# A nanobody on the strands of a bacterial protease-like protein

The surface this nanobody covers is built mostly from β-strands, with a few loop residues alongside, and mixes aromatic and aliphatic side chains with polar and charged ones. It belongs to a bacterial protein annotated as a putative ATP-dependent zinc protease domain-containing protein.

Target sequence: MKILKQPPKTTIGWREWATLPELGIDLIKTKVDTGARTSALHAFALNPFTENGKNKIRFDIHPFQHNTDKVITCTADVIDIRWITDSGGHSEQRYVIKTPLTLAGITWPIEVTLTERDTMLFRMLLGRSAIRRRYIVDPARSFITKKGKV

Starting nanobody: QVQLVESGGGSVQAGGSLRLSCAASGQTLSSYNVGWFRQAPGKEREGVAALYQIFGLTYYADSVKGRFTVSLDNAKNTVYLQMNSLKPEDTALYYCAAWPLNSARVRSRNGTAYWGQGTQVTVSA

Folding the sequences together gives this model.
């Protein structure tokens, strides 16, 4: 039996800069959230539609923290609608998209929920499914991969 | 403005069936996602079933899948919940909701969801 070699896992800080290339987002600040399975992206102006039998969504994001002047309009395939009951007793439903993430020089597709909550301190949170196979997270460090560069 | 009025609740023995109705006035439900939620005493409100009309998708909670069916009659502007094989665990206050087509969420800062006042379903062992 042949054992497949696995690349060494890359160490990242609890927050890092990343790229979402198919969404046209060259630089976005992310926070690691090991308490969540699925990553989340803060989005607004959500417009779901179908195109050639495929479920899609157009949405806007603010790519920079504390800045609402820059808006990027994105389109992505919708792969799911996920229902969650939150601690306040309210059901929360989110569109789930699949899109490549580039982080620390590695690019691969991740699943991301679109959240309309405007109280997020970060535009994007990285859940366990985005990090478990490729990264080790150092909770004492920030932005150790490449500051301000994609 | 959309006004929603639920009906069809009541008491039934386990294994029985009920059909809930939610009649809408003010605007057509074809302009909204529509669905059913429930809240048992001491528990948080949970989603039961929904129609996401743009995608033609239906959602059912795992606890009701295969037993409950949601449907919309556009001519009567009424959404239904057919509940079969009822269990005591289905006992709850059932709410109808309508929310913007562009939102997966019943609660959205970009749009107003409309709720009915609820109809009680009680399932005896």
């Amino acid at each position: 039996m042949k054992i497949l070699k696995q690349p060494p896992k890359t160490t990242i800080g609890w927050r890092e800069w990343a790229t979402l290339p198919e969404l046209g987002i060259d630089l976005i600040k992310t926070k690691v959230d090991t308490g969540a399975r699925t990553s989340a992206l803060h989005a607004f102006a959500l417009n779901p539609f179908t195109e050639n039998g495929k479920n899609k969504i157009r949405f806007d994001i603010h790519p920079f923290q504390h800045n609402t002047d820059k808006v990027i309009t994105c389109t992505a395939d919708v792969i799911d609608i996920r229902w969650i009951t939150d601690s306040g007793g309210h059901s929360e439903q989110r569109y789930v998209i699949k899109t490549p993430l580039t982080l620390a020089g590695i690019t691969w597709p991740i699943e991301v929920t679109l959240t309309e909550r405007d109280t997020m301190l970060f535009r994007m949170l990285l859940g366990r499914s985005a990090i478990r196979r490729r990264y080790i997270v150092d909770p004492a460090r920030s932005f150790i991969t490449k500051k301000g560069k994609v | 403005q959309v006004q929603l009025v639920e009906s069809g609740g009541g008491s039934v023995q386990a294994g029985g069936s009920l059909r809930l109705s939610c009649a809408a006035s003010g605007q057509t439900l074809s302009s909204y996602n529509v669905g059913w939620f429930r809240q048992a005493p001491g528990k948080e409100r949970e989603g039961v079933a929904a129609l996401y009309q743009i995608f033609g998708l239906t959602y059912y909670a795992d606890s009701v899948k295969g037993r409950f069916t949601v449907s919309l009659d556009n001519a009567k502007n009424t959404v239904y919940l057919q509940m079969n094989s009822l269990k005591p665990e289905d006992t709850a206050l059932y709410y109808c909701a309508a929310w913007p087509l562009n939102s997966a969420r019943v609660r959205s800062r970009n749009g107003t969801a409309y709720w009915g006042q609820g109809t009680q379903v009680t399932v005896s062992a």

Numbering is sequential along each chain, not by an antibody scheme. At the start, the binder's CDR2 lies across target P48, F49, N55, V78, I81, W83 and Y95, while its CDR3 meets P48 and the stretch from E92 to Y95.

Every structure and every change in binding here comes from computation, not experiment. Each mutant is made from the incumbent, the best design so far, and compared with it. All mutations are in the binder.

## 1. A104W+R109K

This mutant is predicted to be severely damaging. In CDR3, A104 rests against target Q93, R94 and Y95, whereas R109 has no lasting contact. The mutant cannot be placed reliably on the target. An indole may be too bulky for the space a methyl group occupied, though the lysine's part is untested. The starting design stays.

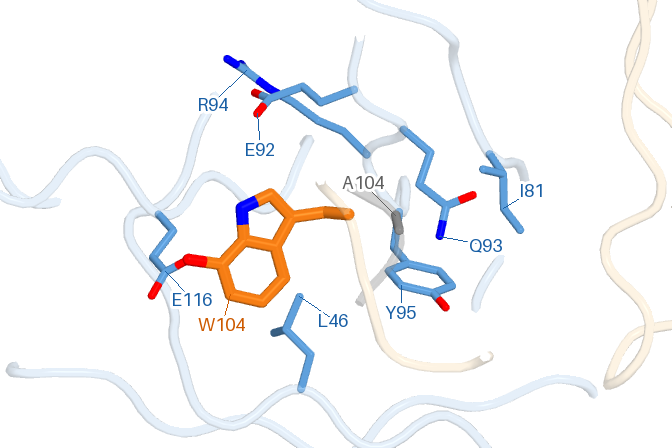
A104W is shown near target Q93, R94 and Y95, with the old side chain gray, the new one orange and target residues blue. Here and below, any dashes link polar atoms that lie close in one sampled model; some don't hold up in repeat predictions, and the text doesn't count them.

## 2. F55W+L57I

These CDR2 mutations are expected to reduce affinity. Binder F55 touches target P48, N55, V78, I81 and Y95, a largely nonpolar patch well suited to a phenyl ring, while L57 only grazes N55 and I81. No dependable binding geometry emerges, leaving the cause uncertain, and both mutations are dropped.

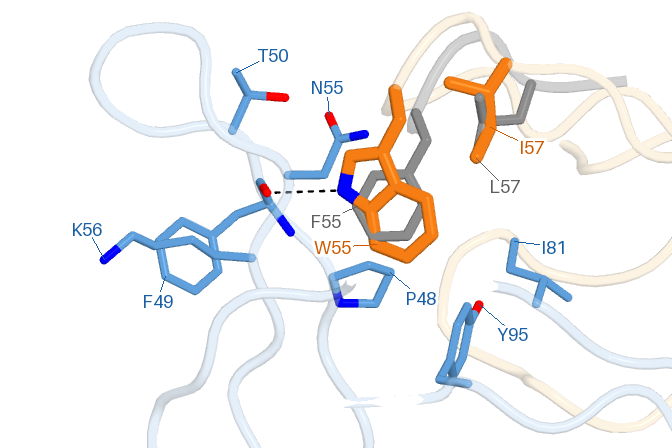
F55W and L57I are shown with target P48, N55, I81 and Y95.

## 3. Y52L+S108G

The pair is predicted to destabilize the complex greatly. Y52 in CDR2 lies against target I81, and S108 in CDR3 makes no persistent contact. The mutant's position on the target is unresolved. Leucine may be a poor substitute for the flat ring, or glycine may loosen CDR3. The incumbent stands.

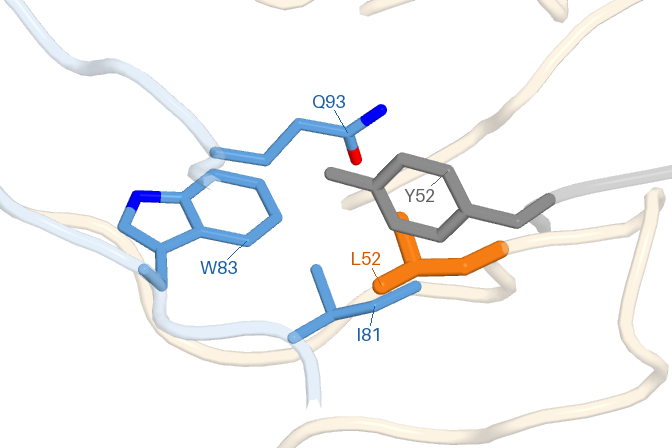
Y52L is shown with target I81, W83 and Q93.

## 4. A104P

This single mutation is predicted to be helpful. Proline keeps alanine's contacts with target Q93, R94 and Y95, and nearby binder N102 gains a backbone hydrogen bond to Y95. Because its ring restricts the main chain, proline plausibly holds CDR3 in a shape that fits this strand. The mutant becomes the incumbent.

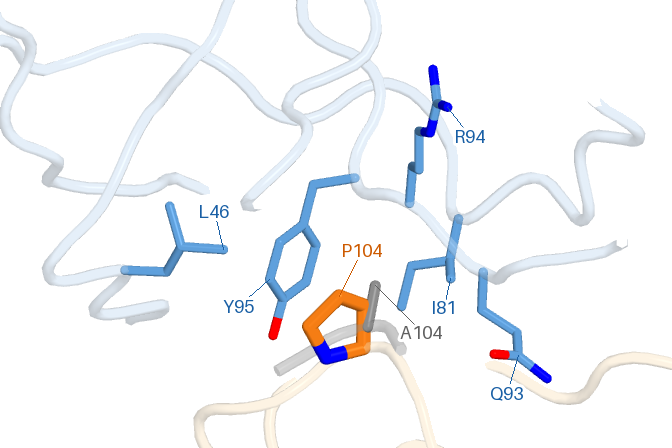
A104P is shown against target Q93, R94 and Y95.

## 5. L57F+L101Y

This mutant ranks far worse. Both leucines were marginal contacts. Now F57 presses on target N55, D80 and I81, while Y101 meets P48 and forms a backbone hydrogen bond to Y95. The nanobody shifts, making some new contacts, but binder I54 leaves target F49 and binder N102 loses both P48 and its bond to Y95. The larger rings seem to displace an existing fit, and neither is kept.

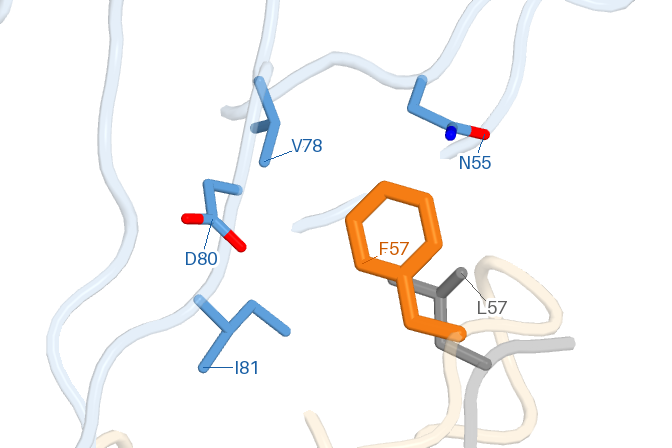
L57F is shown with target N55, V78, D80 and I81.

## 6. A50F+R105F

Together these are expected to enhance affinity. In CDR2, A50 scarcely reached target W83, whereas F50 contacts both W83 and Q93. In CDR3, R105 gives up salt bridges to target E92 and E116, and F105 instead lies against W83 and makes a main-chain-to-main-chain hydrogen bond with Q93. Covering the tryptophan may be worth more than ion pairs that compete with water. Both mutations are carried forward.

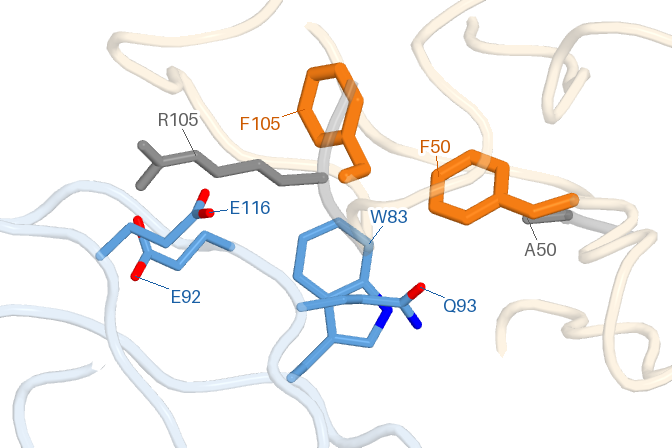
R105F and A50F are shown with target W83, E92, Q93 and E116.

## 7. F55V+L57M

The combination is predicted to be harmful. Binder V55 touches only target N55, adding a backbone hydrogen bond there but surrendering P48, V78, I81 and Y95. M57 spreads along target V78 to I81. Its reach probably cannot make up for the missing ring, and the incumbent is unchanged.

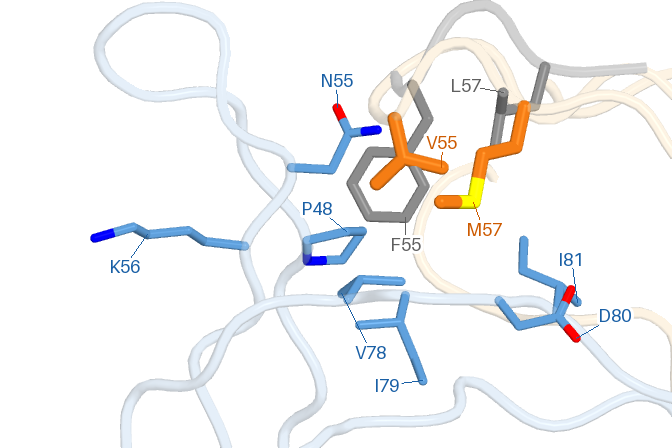
F55V and L57M are shown with target P48, N55 and V78 to I81.

## 8. F50A+G56S

This mutant ranks worse. Alanine at 50 loses target W83 and only brushes Q93, while position 56 has no stable contact as either residue. Despite a few new contacts, hydrogen bonds from binder Y59 to target W83 and from binder N102 to target Y95 disappear. Either the lost ring or the lost backbone freedom of glycine could be responsible, and the pair is discarded.

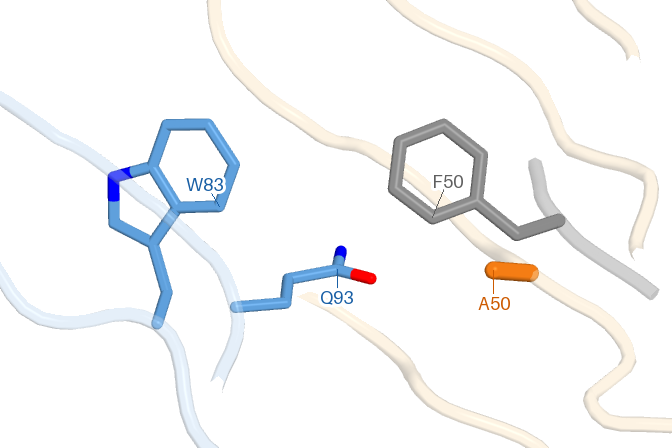
F50A is shown beside target W83 and Q93.

## 9. L57M+V106P

This pair is predicted to be advantageous. Flexible M57 settles onto target I81, which leucine only skimmed. P106 gives up valine's contact with target E92, while neighboring F105 gains packing against E92 and Q93 and loses its main-chain bond to Q93. Better nonpolar coverage or a stiffer CDR3 could explain the result. Both mutations join the incumbent.

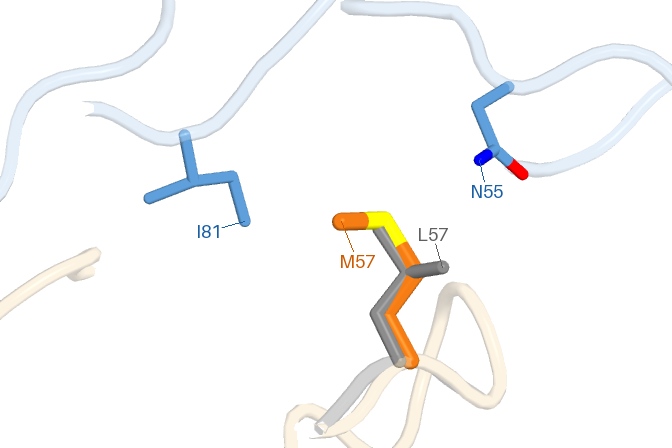
L57M is shown with target N55 and I81.

## 10. P104V+R109V

These mutations are predicted to destabilize the complex. V104 touches the same target residues as proline, Q93, R94 and Y95, and position 109 remains out of steady contact. However, binder N102 loses its bond to Y95, Y59 loses its bond to W83, and M57 moves from I81 to D80. This fits a conformational role for proline, although R109V may contribute. Neither is retained.

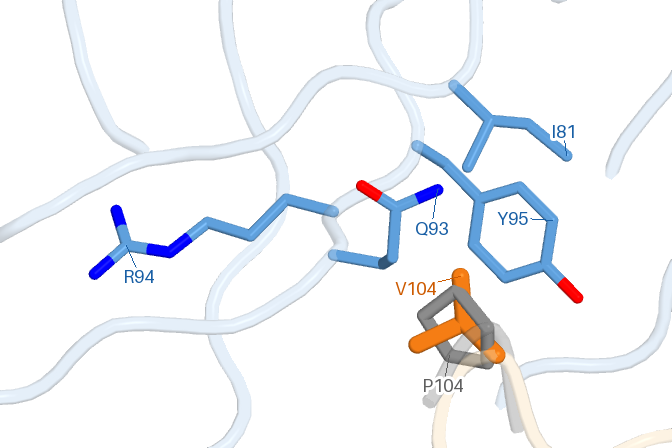
P104V is shown with target I81, Q93, R94 and Y95.

## 11. N102Y+P104E

This mutant is expected to reduce affinity sharply. It replaces the residue that hydrogen-bonds to target Y95 and the proline lying against Q93 to Y95, and no trustworthy arrangement of the complex results. Added bulk, added charge and a freer backbone are all possible causes. The incumbent holds.

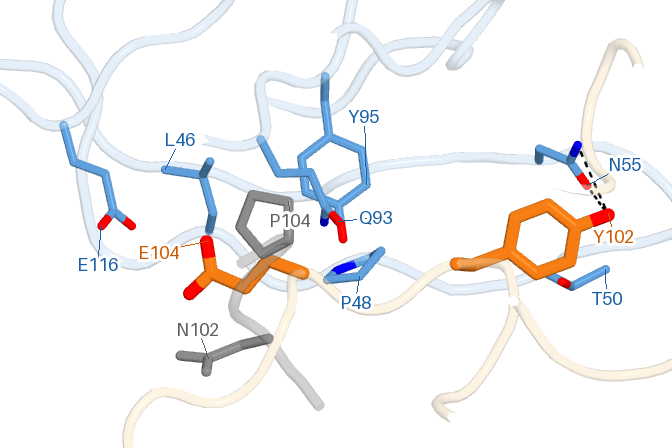
P104E and N102Y are shown with target L46, P48, Q93 and Y95.

## 12. F55W+L101Y

The pair is predicted to be very harmful. W55 keeps phenylalanine's partners and adds a hydrogen bond to the backbone of target F49. Y101 again meets target P48 and bonds to Y95, while the N102 bond to Y95 and the Y59 bond to W83 vanish. The same exchange at Y95 occurred in mutant 5, which casts suspicion on L101Y without isolating it. Both mutations are set aside.

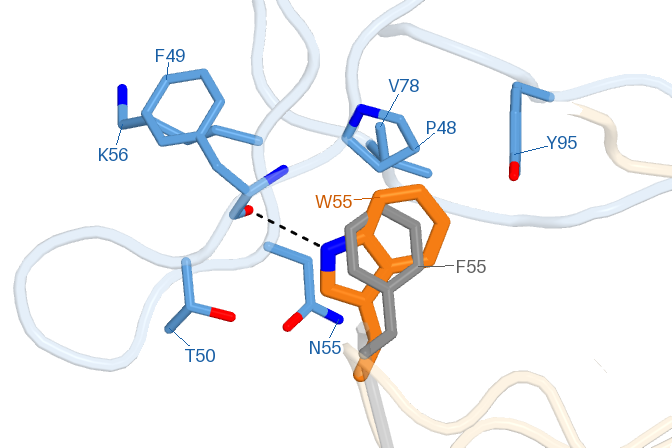
F55W is shown with target P48, F49, N55, V78 and Y95.

## 13. F50A+P100D

This mutant ranks better. Position 50 loses its contacts with target W83 and Q93, and CDR3 position 100 has no steady contact before or after. Binder Y59 gains packing on Q93 and N102 on P48, but hydrogen bonds to Q93 and W83 are lost. The contacts do not explain the improvement. F50 is evidently dispensable here, although its removal accompanied a worse result in mutant 8. Both mutations are adopted.

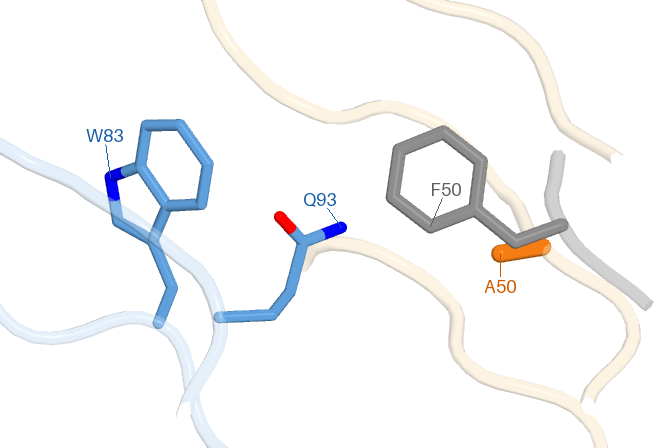
F50A is shown with target W83 and Q93.

## 14. P104N

This substitution is predicted to be damaging. Asparagine hydrogen-bonds to the backbone of target Q93 and still touches Y95, but no longer packs against Q93 or R94. Binder Y52 and Y59 gain contacts, while N102 loses its bond to Y95. A new polar contact apparently cannot replace proline's fit and rigidity, so proline stays.

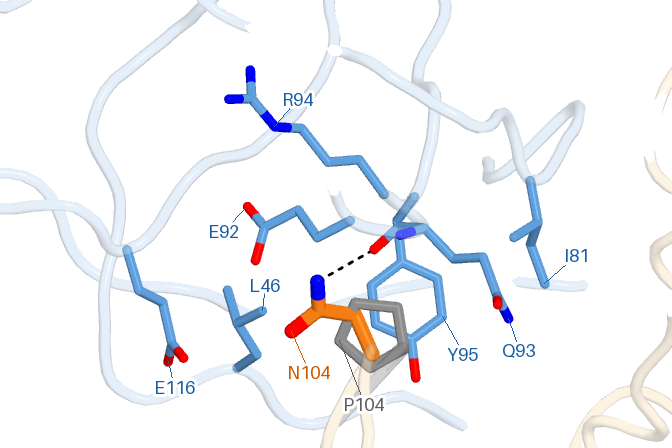
P104N is shown with target Q93, R94 and Y95.

## 15. P104L+R107I

This mutant is expected to reduce affinity substantially. L104 keeps proline's partners and also reaches target I81, while I107 forfeits arginine's salt bridge to target E92. Binder N102 loses its bond to Y95, and F105 lifts off E92 and Q93. Either mutation could have unsettled CDR3, and the incumbent remains.

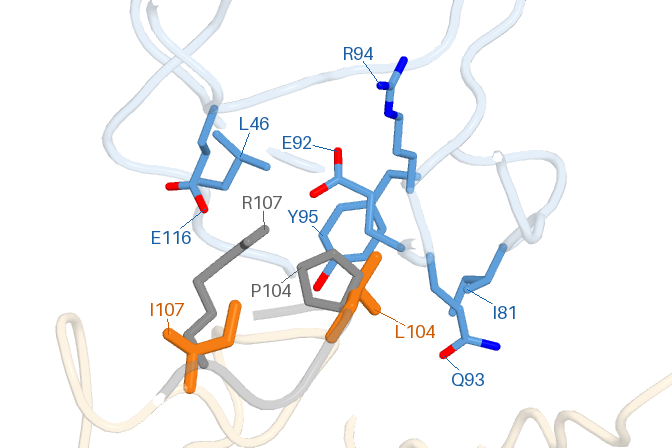
P104L and R107I are shown with target I81 and E92 to Y95.

## What this target wants from a binder

The best design is mutant 13, which carries L57M+P100D+A104P+R105F+V106P relative to the start. It ranks far better than the starting nanobody, and its interface is modelled with confidence.

Final nanobody: QVQLVESGGGSVQAGGSLRLSCAASGQTLSSYNVGWFRQAPGKEREGVAALYQIFGMTYYADSVKGRFTVSLDNAKNTVYLQMNSLKPEDTALYYCAAWDLNSPFPRSRNGTAYWGQGTQVTVSA

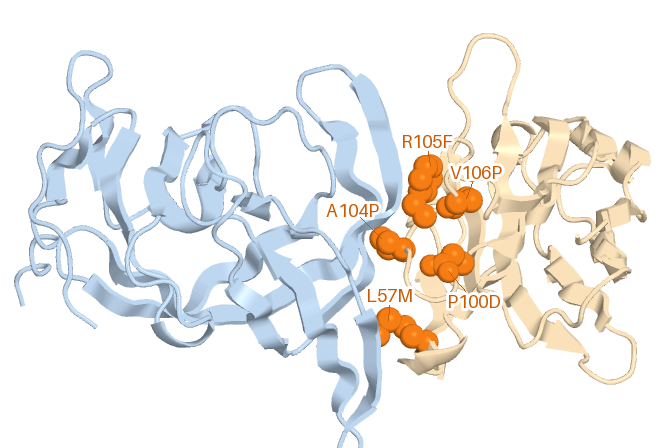
The whole final complex is shown with the target pale blue, the binder pale orange and side chains that differ from the start as orange spheres.

The predictions favor a CDR2 that covers the target's nonpolar side chains: I54 on target P48 and F49, a phenylalanine at 55 spanning P48, V78 and Y95, and Y52 and a flexible M57 on I81. Target W83 is met by aromatic Y59 and F105, along with framework E46.

In CDR3, they most clearly favor proline at 104, against target Q93 to Y95. It accompanies the backbone hydrogen bond from binder N102 to target Y95, and every mutant seen to lose that bond ranks worse. A positive charge at 107 pairs with target E92. D100 and P106 lack steady contacts, and their individual contributions are unknown.

The predictions argue against replacing P104. With less certainty, because the mutations came in pairs, they also disfavor valine or tryptophan at 55, leucine at 52 and tyrosine at 101. Extra bulk or a new hydrogen bond appears to be a poor trade when it disturbs the fit of CDR3 along the target's strand.